Student: The target is a TonB-dependent receptor from an unclassified Siphonobacter.

Target sequence: MTIEGQLVTRQNQPISDATILIQSGPGAFAEVAALTDANGKFSLSGLNQPGDYQVLVTTTVQQKSFTVHVPATSQTFVL

Starting nanobody, numbered sequentially: QVQLQESGGGSVQAGGSLKLSCAASGRTFGIKFMGWFRQAPGQDREFVATIILGTVTLYADSVKGRFTISRDNAKNTGYLQMNSLKPEDTAVYYCAADEGLSASELRDYSYWGQGTQVTVSS

Modelled complex:
């Protein structure tokens, strides 16, 4: 299972080179991480269970957590 | 294209410390993920820690609070500081690295070291 999406600013500008990782989730989840590309897009694969995941986004200047209900459609994360 | 060489393994009493090093050579500037895996006798290779872009760290629950991963980009060398070692930490430790945008599983890492033995006696 996969969480896919895009990371943007409040002005809808893509944020590249941000780290996307699972902070918590159902059961024993894989230690998974991804980076956003030049368009702010990311794909976080290797999820083993449906349910609620806390996804931590880290940039050079801030961290913010988001709740994702897996299986999910493409996400838009706003910092 | 990238070669990894581990060092710093050895034997230590429970409660002791070791520091592992992983020297990267070759076309190293594109490495985004550098991590450590381990394999105990009769077990599958398991994730220990990874450092992402030299700054963000991720640890297996079994080592959180005891192990610290770091990377010196100028030396192209990763480190794993292992404190409060337990007999259960006994394993061959492998350095791994990858240039992609995801490194969640063993198969996501393109480059591997040969391994270094860590033995923790009670």
């Amino acid at each position: 299972m996969t969480i896919e999406g895009q990371l943007v600013t409040r002005q809808n500008q893509p944020i590249s080179d941000a780290t996307i990782l699972i902070q918590s989730g159902p059961g024993a989840f894989a230690e998974v991480a991804a980076l956003t590309d030049a368009n702010g897009k990311f794909s976080l694969s290797g999820l083993n269970q449906p349910g609620d995941y806390q996804v931590l986004v880290t940039t050079t200047v801030q961290q913010k957590s988001f709740t994702v209900h897996v299986p999910a459609t493409s996400q838009t994360f706003v910092l | 294209q990238v070669q990894l060489q581990e060092s710093g393994g050895g034997s230590v009493q429970a409660g002791g410390s070791l520091k592992l090093s992983c020297a990267a050579s070759g076309r190293t500037f594109g490495i985004k993920f550098m991590g450590w895996f381990r394999q105990a006798p009769g077990q599958d290779r398991e994730f220990v820690a990874t450092i992402i872009l030299g700054t963000v760290t991720l640890y297996a629950d079994s080592v959180k609070g005891r192990f610290t991963i770091s990377r010196d980009n100028a030396k192209n060398t990763g480190y794993l500081q292992m404190n409060s070692l337990k007999p259960e930490d006994t394993a061959v430790y492998y350095c791994a690295a990858d240039e992609g945008l995801s490194a969640s599983e063993l198969r996501d890492y393109s480059y591997w070291g040969q391994g270094t033995q860590v033995t923790v006696s009670s």

All structures and binding effects here come from computation rather than measurement.

What does L101->R + A103->V do to the binder in the first trial?

Tutor: It gives a large predicted gain and becomes the baseline. R101 keeps leucine's packing and backbone hydrogen bond with target L35, and adds a salt bridge to target D17, packing against D37 and a hydrogen bond to the T36 backbone. V103 forms a backbone hydrogen bond with target A33, which alanine only grazed, and binder S102 settles against target A34. Both charge complementarity and backbone pairing plausibly help.

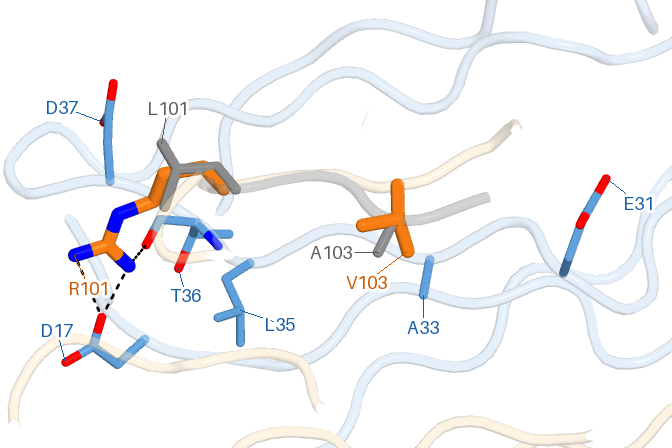
L101->R + A103->V is shown with old side chains in gray, new ones in orange, and target residues including D17, A33, L35 and D37 in blue. Here and below, any dashes link polar atoms that lie close in one sampled model; the text counts only contacts that most of the models share.

Student: What about R101->L + E105->N?

Tutor: Predicted binding is reduced, so the baseline stays. Leucine retains the backbone bond to target L35 but cannot make arginine's side-chain bonds to D17 and T36, a likely cost. Binder position 105 also gives up a faint contact with target E31.

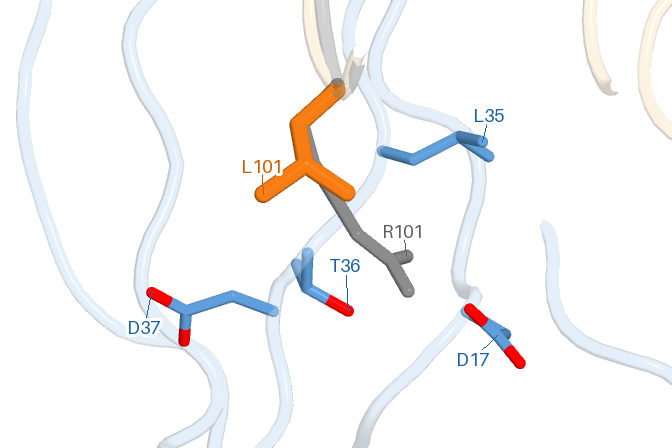
R101->L is shown with target D17, L35, T36 and D37.

Student: How does Y59->D + S104->L fare?

Tutor: It is predicted to be strongly deleterious. Binder position 59 trades a glancing contact with target A30 for one with E31, while L104, like serine, only skims target E31, V32, S45 and G46. An aspartate near a glutamate could be unfavorable, but these contacts hardly explain the loss.

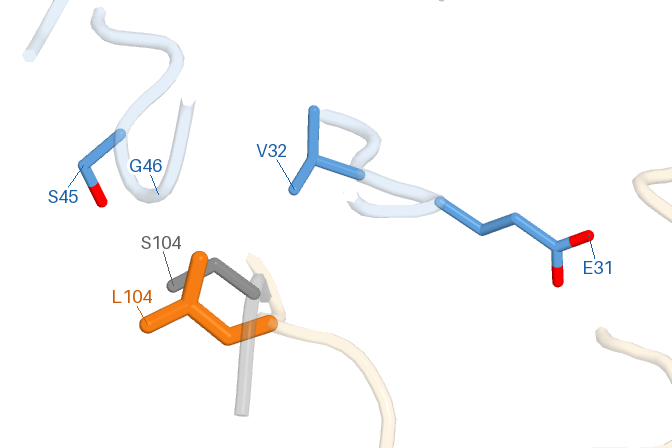
S104->L is shown with target E31, V32, S45 and G46.

Student: And R101->Y + E105->S?

Tutor: Predicted binding is improved, and both mutations enter the baseline. Y101 gives up the salt bridge to target D17 and the hydrogen bond to T36, but keeps the backbone bond to L35 and lies against L35, T36 and D37. A broad ring may suit this strand. S105 still only brushes target E31, though removing a negative charge there could also contribute.

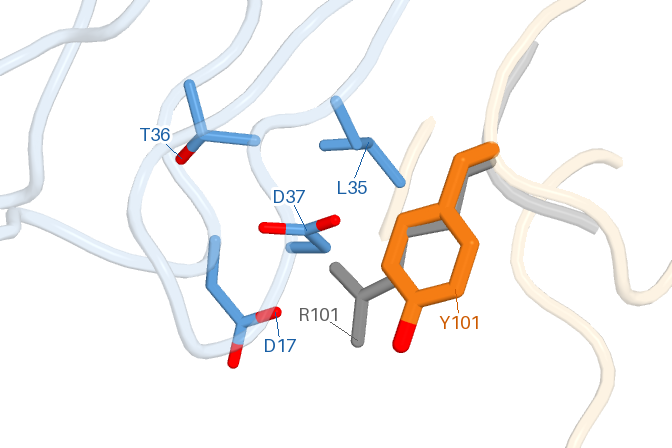
R101->Y appears beside target D17, L35, T36 and D37.

Student: What happens with L53->P + Y101->F?

Tutor: There is a large predicted loss. F101 preserves tyrosine's contacts, whereas P53 loses leucine's packing against target L35 and just grazes T19. That makes proline, which also constrains the CDR2 backbone, the likelier cause, although tyrosine's missing hydroxyl may matter too.

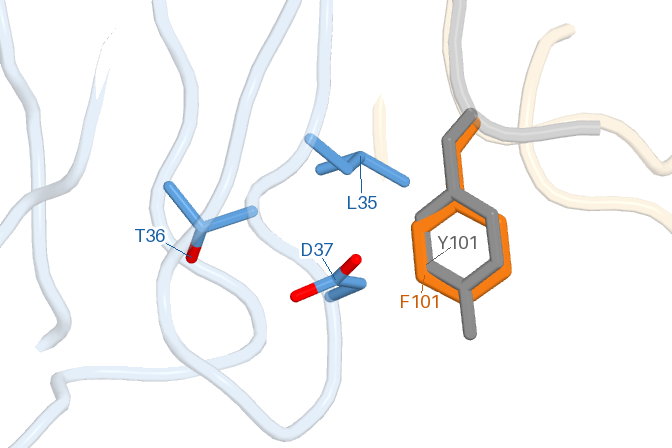
Y101->F appears beside target L35, T36 and D37.

Student: What does K32->V + L58->F do?

Tutor: Predicted binding is much weaker. Binder position 32 still meets target L35, and F58 adds target A30 to leucine's contact with L21. Meanwhile, binder F33 shifts from target L35 to A34. That rearrangement may cost more than the added contact provides.

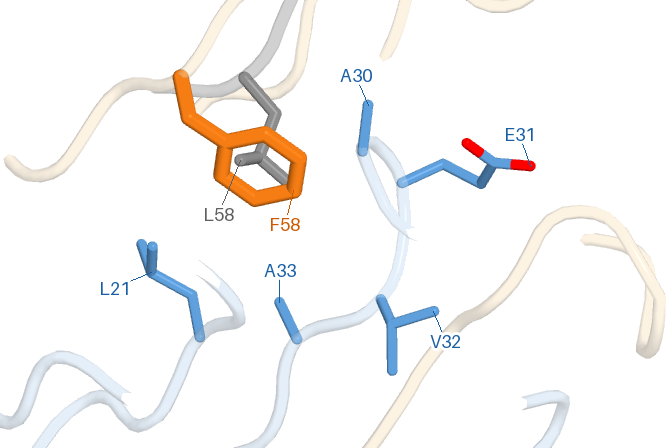
L58->F is shown with target L21 and A30 through A33.

Student: And K32->R + L58->I, at the same positions?

Tutor: This pair is predicted to be beneficial and joins the baseline. R32 rests against target L35, as lysine did. I58 keeps target L21 and adds E31, while binder I52 gains target A33. Isoleucine's branching may fit this patch more snugly, but the trial cannot separate the two mutations.

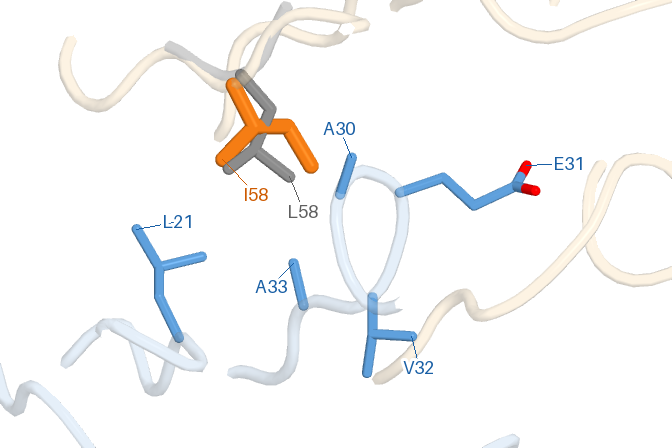
L58->I is shown with target L21 and A30 through A33.

Student: What comes of I52->V + S102->D?

Tutor: The design is much less likely to bind, by the model. The shorter V52 holds target T19 and L35 but loses A33. D102 touches target A34 as serine did, now bringing a charge to that nonpolar side chain. Binder F33 gains target A34, and binder I58 loses target E31. Looser packing or a poorly accommodated charge could be responsible.

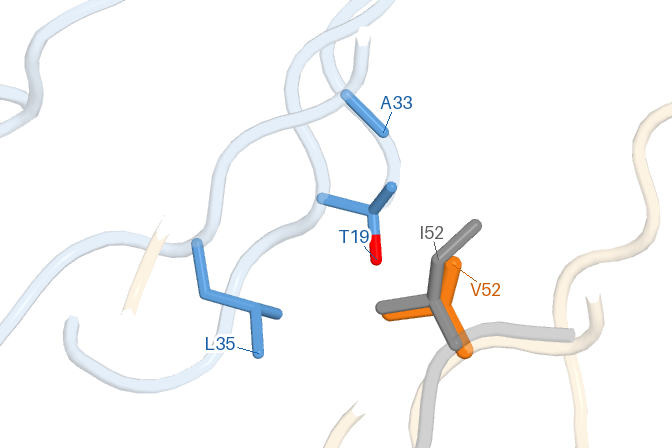
I52->V appears with target T19, A33 and L35.

Student: How about I52->G + V56->L?

Tutor: Predicted binding is greatly reduced, and the binder cannot be placed reliably. In the baseline, I52 contacts target T19, A33 and L35, and V56 contacts target T19 and T58. Glycine might leave a hollow, while leucine might crowd its neighbors.

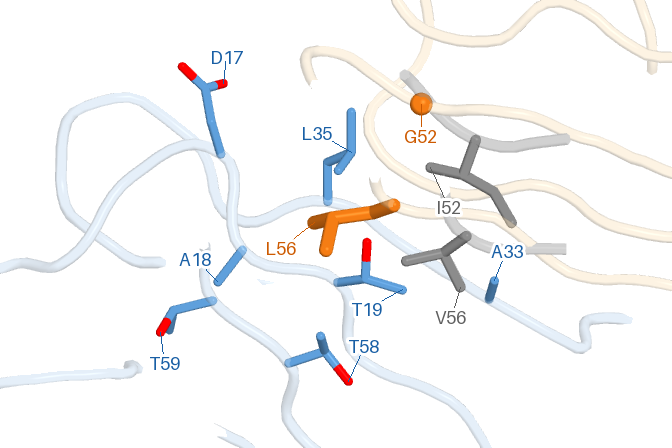
I52->G + V56->L is shown with target residues including T19, A33, L35 and T58.

Student: What is the result of I52->L + I58->W?

Tutor: A large predicted loss, with no dependable model of the complex. Leucine's different branching may not reproduce the fit of I52 against target T19, A33 and L35. Tryptophan may be too bulky where I58 meets target L21 and E31.

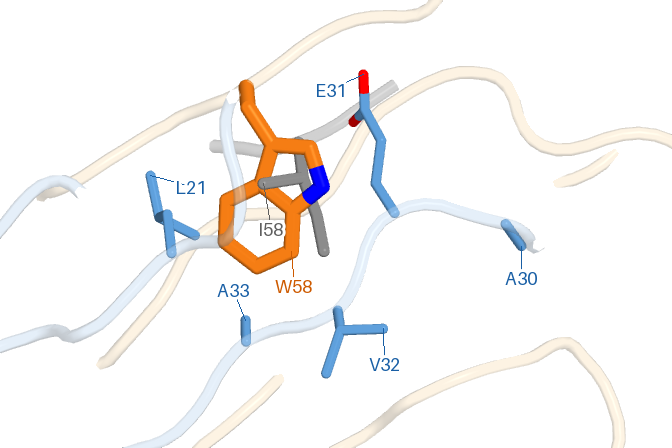
I58->W appears with target L21 and A30 through A33.

Student: And R32->D + Y101->H?

Tutor: Predicted binding is far weaker. D32 still touches target L35, but reverses the charge. H101 keeps the backbone bond to target L35 and the contact with D37, yet no longer packs against L35 or T36. Binder I52 loses target A33 as binder F33 gains target A34. The smaller ring may cover the strand poorly, and an acidic residue may suit this acidic site badly.

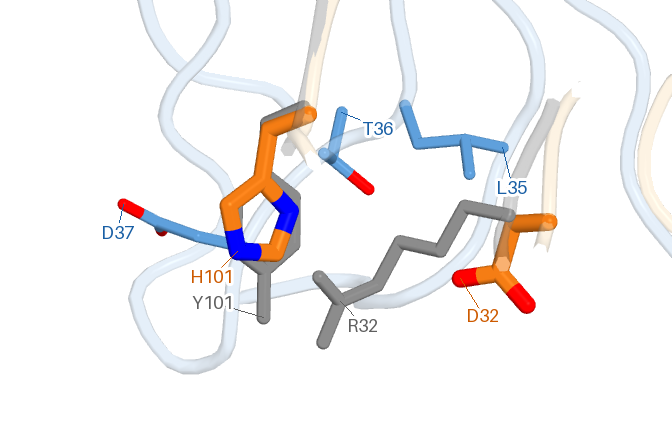
R32->D + Y101->H is shown with target L35, T36 and D37.

Student: How does I58->V + S104->G compare with the baseline?

Tutor: It is predicted to be deleterious. V58 keeps target L21 but exchanges E31 for A30, while binder F33 and F47 pick up target A34 and A30, respectively. G104 skims the same target residues as serine. A shorter side chain at 58 or a more flexible CDR3 could account for the loss.

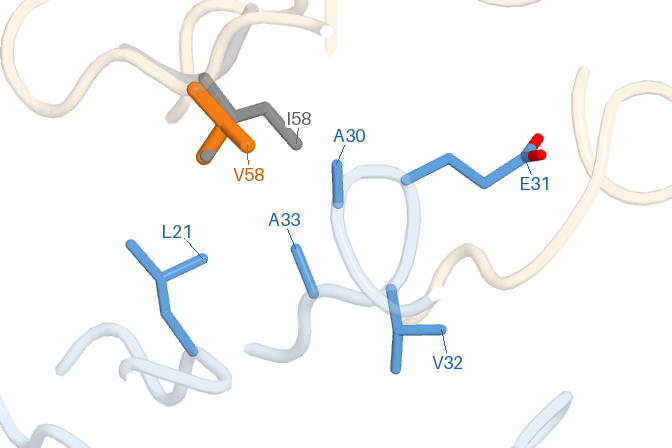
I58->V is shown with target L21 and A30 through A33.

Student: What about R32->Y + I52->P?

Tutor: By the model, this design is far less likely to bind, and its placement is uncertain. Both original residues lean on target L35, with I52 also reaching target T19 and A33. Proline may distort CDR2, but there are no trustworthy new contacts to confirm that.

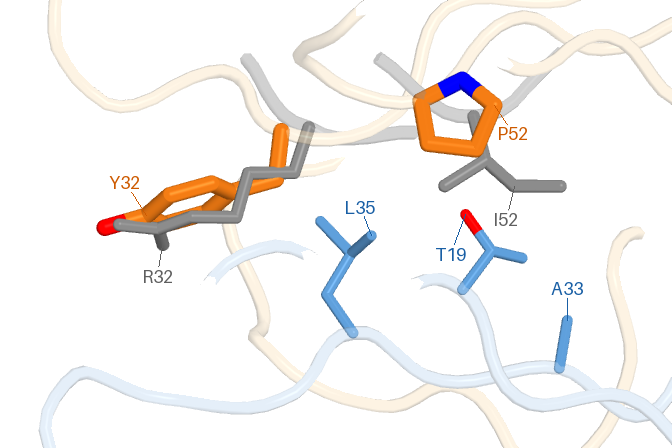
R32->Y + I52->P appears with target T19, A33 and L35.

Student: What does F33->Y + S104->N do?

Tutor: It brings a large predicted loss. Binder F33 sits against target A33 and L35, and S104 lies at the interface's edge, but neither replacement keeps a stable contact. Binder I52 loses target A33, and binder S102 loses target A34. Although binder V103 gains packing against target A33, binder D61 approaches the like-charged target E31. The added hydroxyl may fit poorly among nonpolar residues, though asparagine could share the blame.

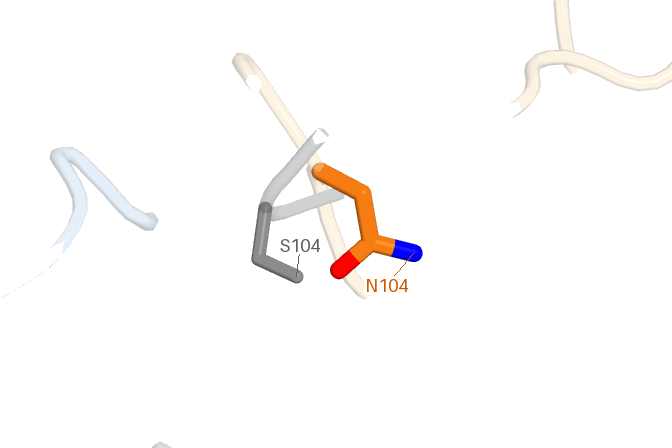
S104->N is shown with the old binder laid onto the new pose.

Student: And L53->R + G100->A?

Tutor: Predicted binding is sharply reduced. Baseline L53 rests against target D17 and L35; arginine keeps L35 and forms a salt bridge with D17. However, binder I52 loses target A33, and binder V56 loses target T58. Binder position 100 makes no lasting contact either way, though alanine could alter the loop's shape. A new salt bridge apparently need not outweigh disturbances elsewhere.

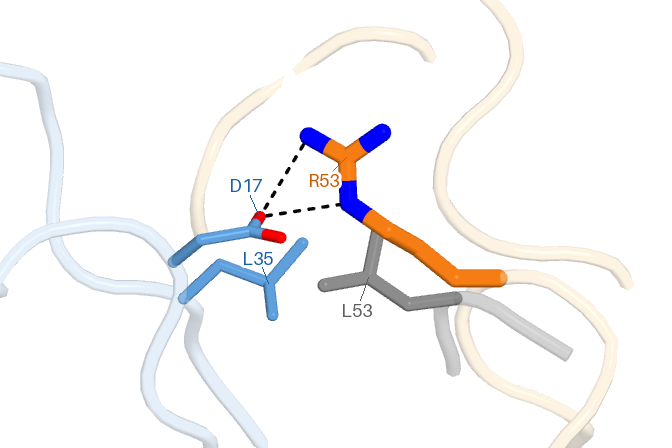
L53->R appears beside target D17 and L35.

Student: What happens with R32->M + I52->H?

Tutor: The pair is predicted to be highly deleterious, and no convincing bound arrangement emerges. Methionine removes the charge from a residue touching target L35. Histidine puts a polar ring where isoleucine meets target T19, A33 and L35, probably a poor match.

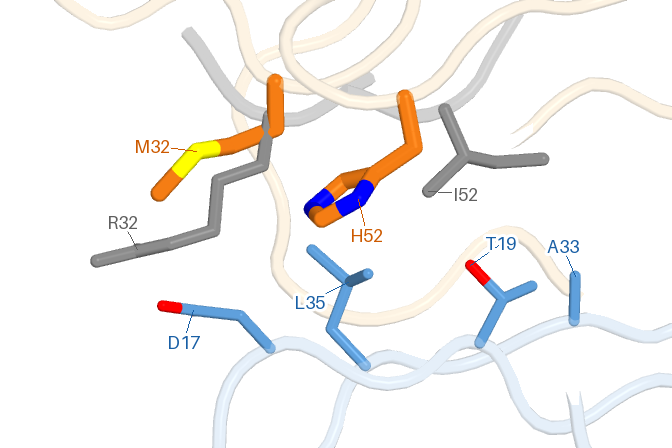
R32->M + I52->H is shown with target D17, T19, A33 and L35.

Student: How does F33->L + I52->L fare?

Tutor: Predicted binding is much weaker, with the new contacts too uncertain to describe. Binder F33 and I52 both press against target A33 and L35 in the baseline. Since both replacements remain hydrophobic, shape and size seem to matter here as well.

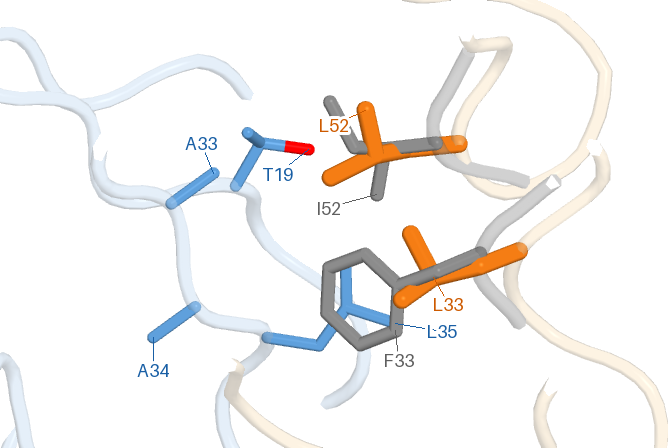
F33->L + I52->L appears with target T19, A33, A34 and L35.

Student: And I52->N + L53->Y?

Tutor: This gives a large predicted loss and leaves the binder's position unresolved. Asparagine brings a polar amide to isoleucine's largely nonpolar patch, and tyrosine adds bulk where L53 meets target D17 and L35. Either could disrupt the fit.

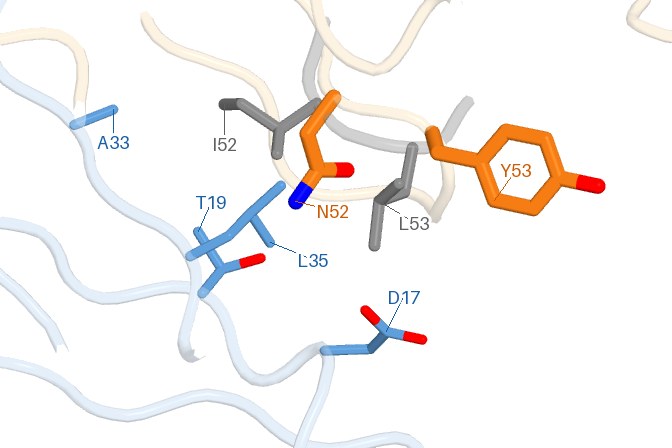
I52->N + L53->Y is laid onto the earlier design's pose, with target D17, T19, A33 and L35.

Student: Which design is best overall?

Tutor: The baseline from the seventh trial, which carries K32->R + L58->I + L101->Y + A103->V + E105->S relative to the start. Its predicted binding is far stronger, and its interface is modelled with confidence.

Final sequence: QVQLQESGGGSVQAGGSLKLSCAASGRTFGIRFMGWFRQAPGQDREFVATIILGTVTIYADSVKGRFTISRDNAKNTGYLQMNSLKPEDTAVYYCAADEGYSVSSLRDYSYWGQGTQVTVSS

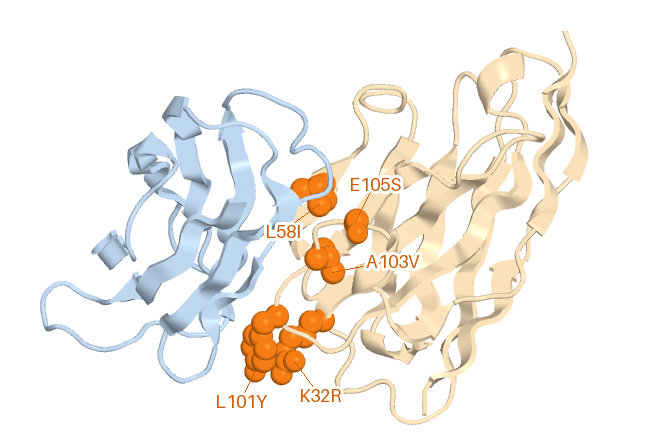
The final complex shows the target in pale blue and the binder in pale orange, with side chains that differ from the start as orange spheres.

Student: What does this target want from a binder?

Tutor: The predictions favor close packing around target L35, supplied by binder R32, F33, I52, L53 and Y101. They also favor CDR3 backbone hydrogen bonds from Y101 and V103 to target L35 and A33, with binder S102 against target A34.

On the binder, the preferred side chains are a long, positive one at 32, phenylalanine at 33, tyrosine at 101 and small, neutral ones at 102 through 105. CDR2 does best with branched hydrophobic residues: I52, L53, V56 against target T19 and T58, and I58 against target L21 and E31.

The predictions argue most consistently against replacing binder I52, since every such trial shows a large loss. They also discourage aromatic rings at binder position 58, proline in CDR2, and aspartate at 32, 59 or 102. Because the mutations come in pairs, each single-position preference remains an inference.